Recognition of cytochrome c oxidase assembly factor 6 by a minibinder

The target, from Selaginella moellendorffii: MGSAASGDVDAKVLAAGRSACYKARDAFFQCVESSKGAATESGTVGLLYPSDCKHSRAQFEKMCRSTWVRHFDRQHCAKKRAQRMLEPETRSGPINIPQAT

The starting binder, 71 residues long: DNKEFKELIKKEKNPETILEVMILMNDQGIPDVDFLEKEEGLNPKIAKKIKKILKSNIRKLQKILKEVRAQ

A model of the two together, with the target as the first chain:
Amino acid sequence: MGSAASGDVDAKVLAAGRSACYKARDAFFQCVESSKGAATESGTVGLLYPSDCKHSRAQFEKMCRSTWVRHFDRQHCAKKRAQRMLEPETRSGPINIPQAT
Amino acid sequence: DNKEFKELIKKEKNPETILEVMILMNDQGIPDVDFLEKEEGLNPKIAKKIKKILKSNIRKLQKILKEVRAQ
């Protein structure tokens, strides 16, 4: 709800910045999904990614606010965790189930 | 990618695993809604209602999971 915002230039700049962030995010996570390399590099919140994706990671971190990078890393980790739970050959050990708070 | 995930769910026959995944997905929805509210302009009253539903879903699913595990 940004109807009170008076600066059209500011709104266009923010939208362009958000678009650049999302483009860099998509490039990074597409690299992560397509890479066959070992996931040895550390992102945030426990995300690991292959060294092949260092460049796209740097662009993702450059174009997005740090809190946004953390959020998107968390989304990816949750998606991968759900996939592991559903794939028998990758299912291993107990999985912590979130408790409602 | 969502299509592949939906196919995996359809193939899963273990109700315990299905419930665990459903709980995980509802739990992830809470910070997702927070992000939409804070960064994408989702109406705070709508965000509050969605989170209430997600938390209620989690509680109901956890109760069912407990029943399944007791069998």

The site followed a target helix from aromatic W68 and H71, past R74 and Q75, to nonpolar A82, M85 and L86. Target R18, Y22 and R65 flanked the aromatic end, and the binder's second helix supplied most contacts. All structures and effects on binding were computed, not measured. Each step edited the parent sequence, meaning the best binder so far.

The first step combined N14R, in a loop without steady target contact, with E40Q. Binder E40 had a salt bridge to target R18 and a hydrogen bond to Y22. Interaction was predicted to be strongly disfavoured. Q40 only grazed the target and R14 made no steady contact, suggesting that the lost negative charge mattered.

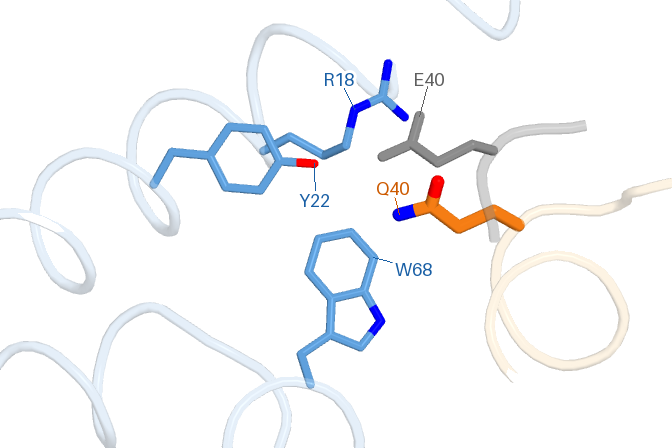
E40Q near target R18, Y22 and W68, with the old side chain gray, the new orange and target residues blue. Throughout, dashed lines are the polar contacts of just the one model drawn; the description keeps to bonds found in a majority of the models.

Next came F5L, L8F and K10M in the first helix. Binder F5 had touched target A82 and L86, L8 had touched L86 and E87, and K10 had no steady partner. In the model, this variant engaged the target more strongly, and it became the parent sequence. The pose shifted: none of the new residues held a contact, but binder T17 met target M85. The gain may have come from this reseating.

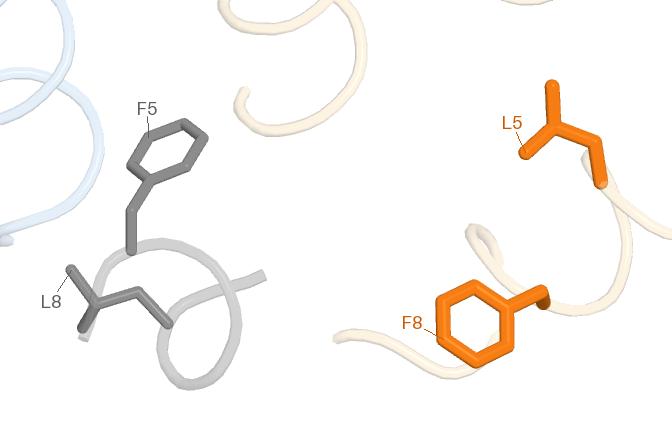
L8F and F5L, with the old binder laid onto the new pose.

N2K changed a noncontacting loop residue, while V21A shortened a second-helix side chain resting on target M85 and L86. This binder was predicted to underperform the parent sequence by far, and could not be placed reliably. Alanine probably covered the nonpolar patch too thinly, although N2K could have contributed.

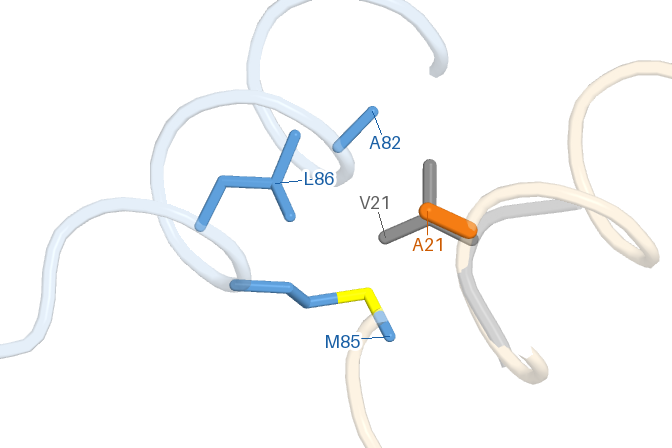
V21A overlaid on the earlier pose, near target A82, M85 and L86.

E16A and P31L both fell in the second helix, where E16 had no steady partner and P31 lay against target R74. The pair was computed to reduce affinity sharply. L31 still touched R74 and A16 stayed free, so the contacts did not explain the loss.

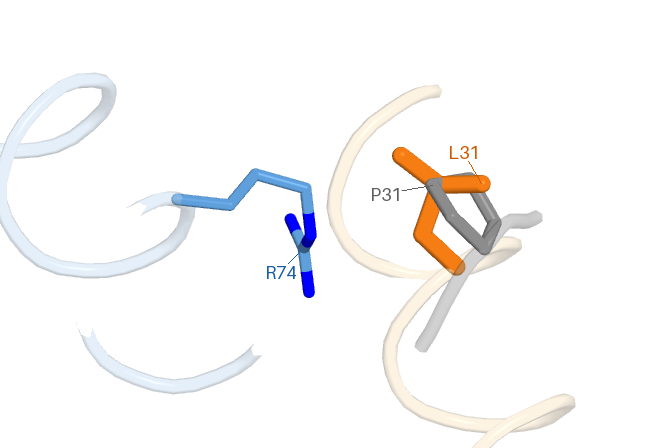
P31L beside target R74.

P31Y revisited that proline alongside E39F. Binder E39 had formed a salt bridge with target R65, while lying against and hydrogen-bonding to W68. Modelling indicated greatly impaired binding, with no dependable pose. Phenylalanine could make neither polar bond, a plausible cause alongside the loss of proline.

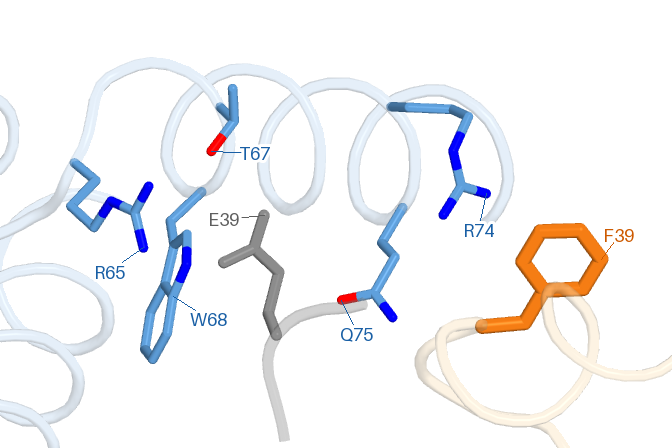
E39F on the earlier pose, near target R65, T67 and W68.

V21Y enlarged the valine facing target M85 and L86, and E39L removed the carboxylate serving target R65 and W68. Introducing them greatly decreased predicted affinity and left the placement uncertain. Tyrosine may have been too bulky, and leucine offered the arginine no opposite charge.

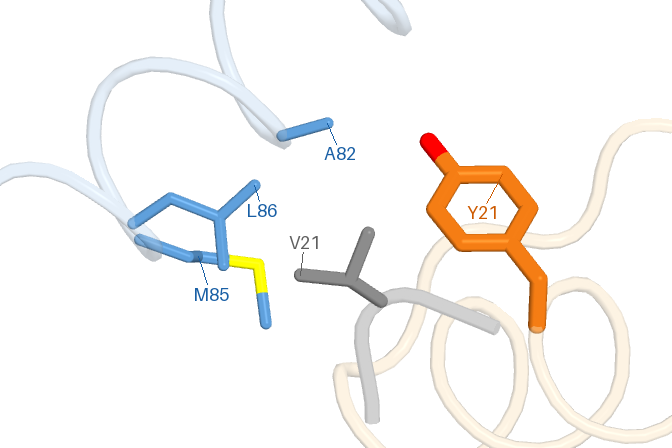
V21Y on the earlier pose, near target A82, M85 and L86.

The next step joined P31S, opposite target R74, with E39L and E40Q, neutralizing the partners of target R65 and R18. Interaction was expected to be heavily disfavoured, and no convincing complex emerged. Removing adjacent acids probably weakened attraction to this basic end of the site.

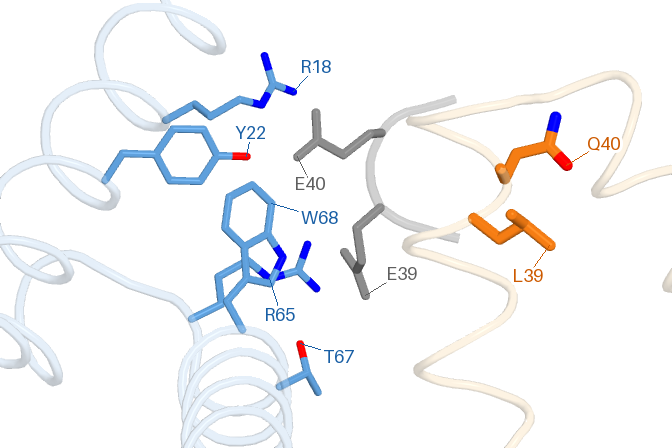
E39L and E40Q on the earlier pose, near target R18, Y22, R65 and W68.

V21A and P31L were then paired, altering the contacts with target M85 and L86 and with R74. The modelled variant engaged the target far less strongly and lacked a settled pose. Both edits had now fared badly without their earlier companions, which cast suspicion on them without separating their effects.

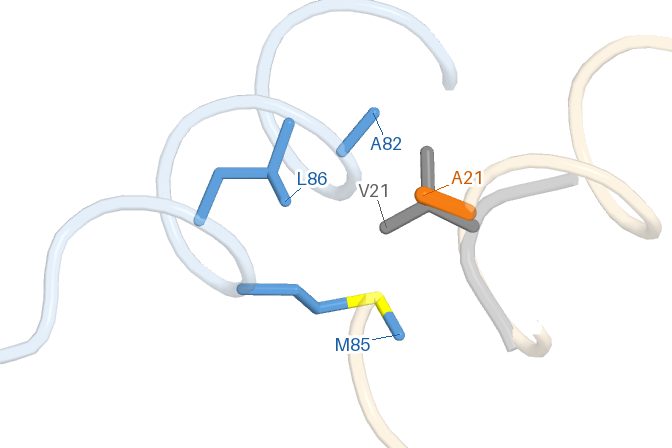
V21A beside target A82, M85 and L86, overlaid on the earlier pose.

L24R replaced a second-helix leucine lying against target R81 and A82, while E39R and E40R reversed the charges facing target R65 and R18. This binder was predicted to fall far short of the parent sequence, with no reliable placement. Each new arginine would have faced a target arginine, making repulsion a likely reason.

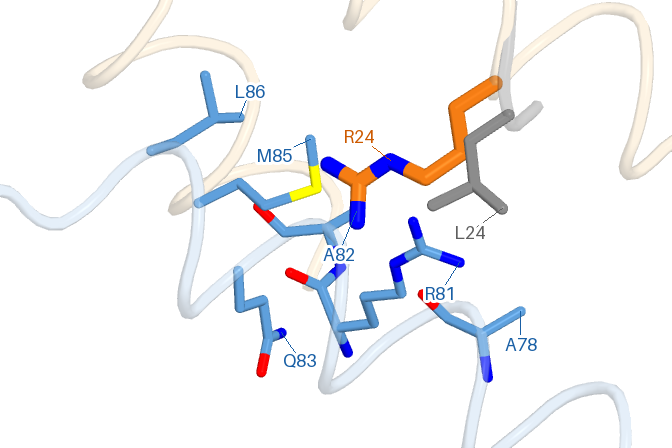
L24R on the earlier pose, near target A78, R81, A82 and M85.

D32G accompanied E39S. Binder D32, in the second helix, had a salt bridge to target R74 and a hydrogen bond to Q75, while E39 held target R65 and W68. The computed effect was a large drop in affinity, without a defined pose. Both salt bridges were forfeited, and glycine may also have loosened the helix.

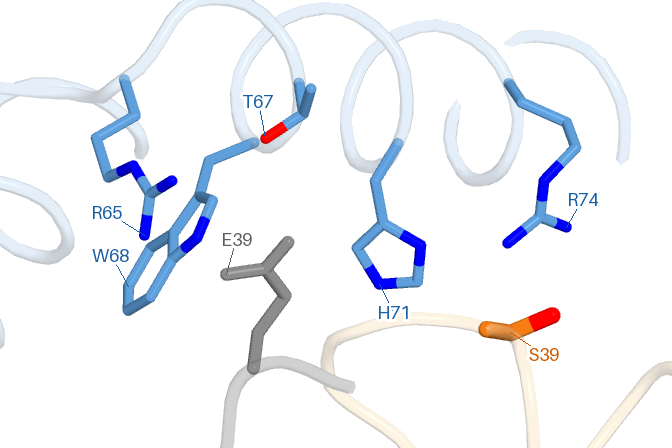
E39S on the earlier pose, near target R65, W68 and H71.

T17S and E20Q changed residues that respectively touched and grazed target M85, and D32K reversed the charge opposite target R74. The prediction was severely impaired binding, with no trustworthy arrangement. Lysine beside arginine seemed the likeliest cause, though the milder edits were not cleared.

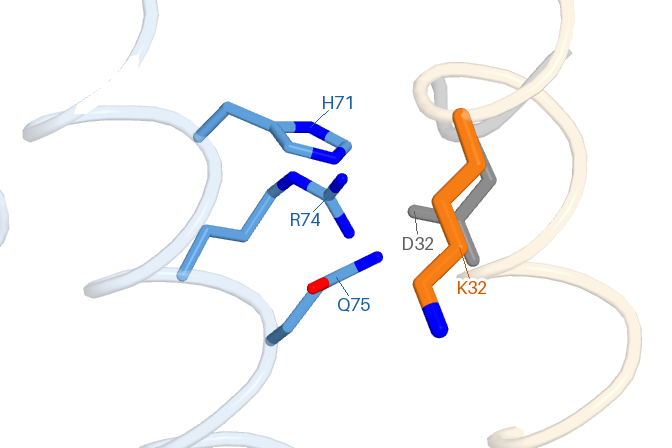
D32K on the earlier pose, near target H71, R74 and Q75.

N14R returned with the third-helix edit K60M, neither position having a steady target contact. Introducing them increased predicted affinity, and both entered the parent sequence. In a shifted pose, binder R14 lay against target L86 and hydrogen-bonded to the backbone of M85 and L86, while M60 stayed free. Arginine plausibly suited the exposed carbonyls at this helix end, although K60M may have helped. In the first step, with another parent sequence and with E40Q, R14 had not made these bonds.

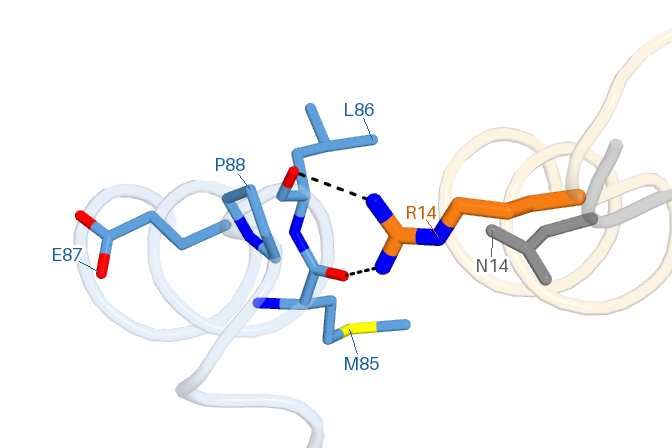
N14R near target M85, L86, E87 and P88, with the old binder laid onto the new pose.

E12R and I53T altered noncontacting loop and third-helix positions, and E40Q changed a residue that now held only its hydrogen bond to target Y22. Interaction was predicted to be disfavoured. Q40 merely brushed target Y22 and W68, and the other two stayed free. Glutamate was probably the better acceptor for the tyrosine hydroxyl.

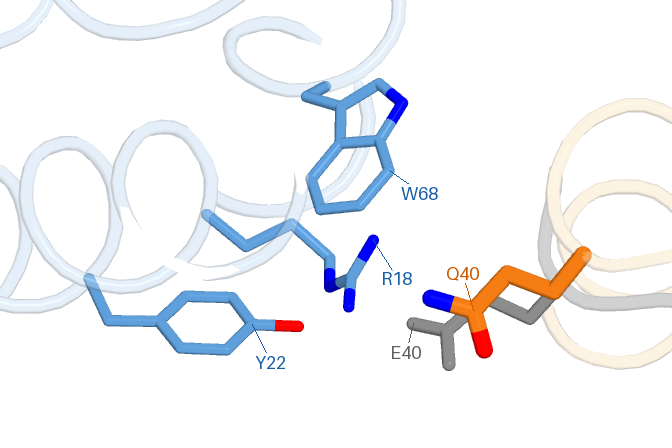
E40Q near target R18, Y22 and W68.

L24Y, F35Y and I58T followed. Binder L24 had rested on target R81 and A82, and F35 on W68 and H71, while third-helix I58 had no steady partner. The variant was computed to engage the target far more weakly, and its position was unresolved. The tyrosines may have crowded the interface, or threonine may have weakened the binder's fold.

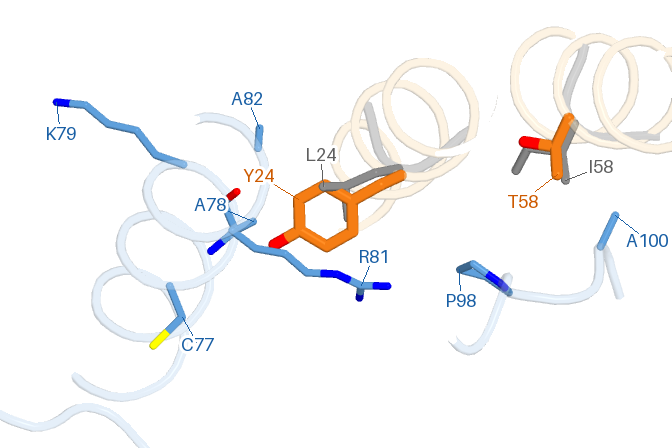
L24Y and I58T on the earlier pose, with target A78, R81 and A82.

E12R, at the free loop position, was next combined with V21A, opposite target M85 and L86. This binder was expected to trail the parent sequence by a wide margin. A21 kept L86 but lost M85, and binder R14 lost its hold on both, although D32 gained packing against target Q75. Valine thus appeared to support the neighbouring loop contacts as well as its own.

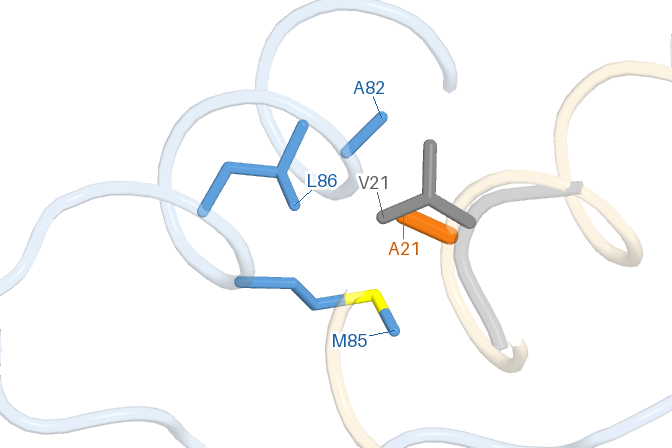
V21A near target A82, M85 and L86.

D32K and F35G changed the partners of target R74 and Q75 and of W68 and H71, while R59I altered a noncontacting third-helix position. The set was predicted to be strongly affinity-reducing and gave no credible pose. Charge repulsion and lost aromatic packing were both plausible causes.

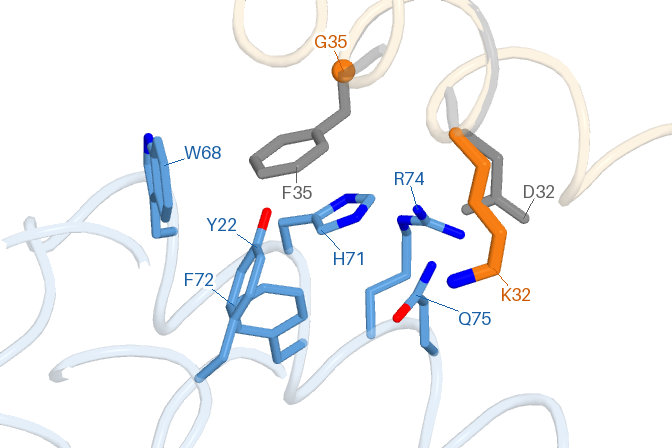
D32K and F35G on the earlier pose, near target W68, H71, R74 and Q75.

P31L, opposite target R74, came with M60I and Q62E at noncontacting third-helix positions. Modelling gave much poorer binding. L31 still touched R74 and binder E40 gained contact with target W68, so the contacts again offered no explanation. Since every variant lacking this proline fared badly, it may have set a useful bend in the helix.

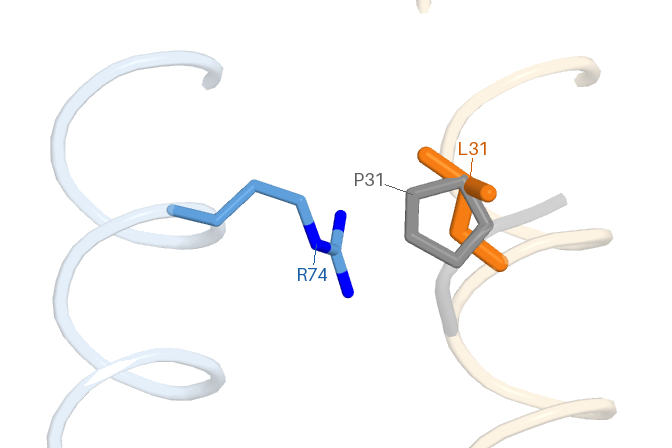
P31L next to target R74.

E20L, E39A and L65R were made together. Binder E20 now touched target I97, E39 held target R65, W68 and, through a backbone hydrogen bond, R18, and binder L65 had no steady partner. The edits greatly decreased predicted affinity, leaving no dependable pose. Loss of the E39 side chain probably contributed, as with its other replacements.

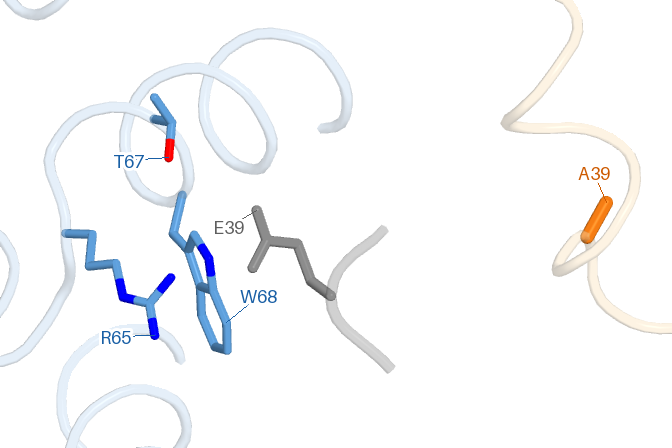
E39A on the earlier pose, near target R65, T67 and W68.

The best design carried F5L, L8F, K10M, N14R and K60M. It was predicted to bind far better than the start, with a confidently modelled interface.

Its sequence: DNKELKEFIMKEKRPETILEVMILMNDQGIPDVDFLEKEEGLNPKIAKKIKKILKSNIRMLQKILKEVRAQ

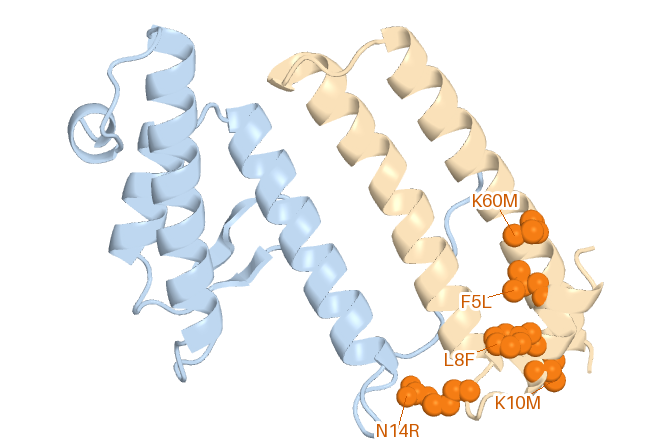
The final complex, with the target pale blue, the binder pale orange and side chains differing from the start as orange spheres.

Although no edit was tested alone, the predictions favoured a consistent binder surface. It had acids at D32 for target R74 and Q75, at E39 for target R65 and W68, and at E40 for target Y22, near R18. It had phenylalanine at 35 against target W68 and H71, proline at 31 beside target R74, and medium-sized aliphatic residues at V21, on target M85 and L86, and L24, on target R81 and A82. Arginine at binder position 14 was favoured where it could reach the backbone at the end of the target helix. The predictions argued against neutralizing or reversing the three acids, replacing the proline, or making the nonpolar contact residues smaller, bulkier or charged.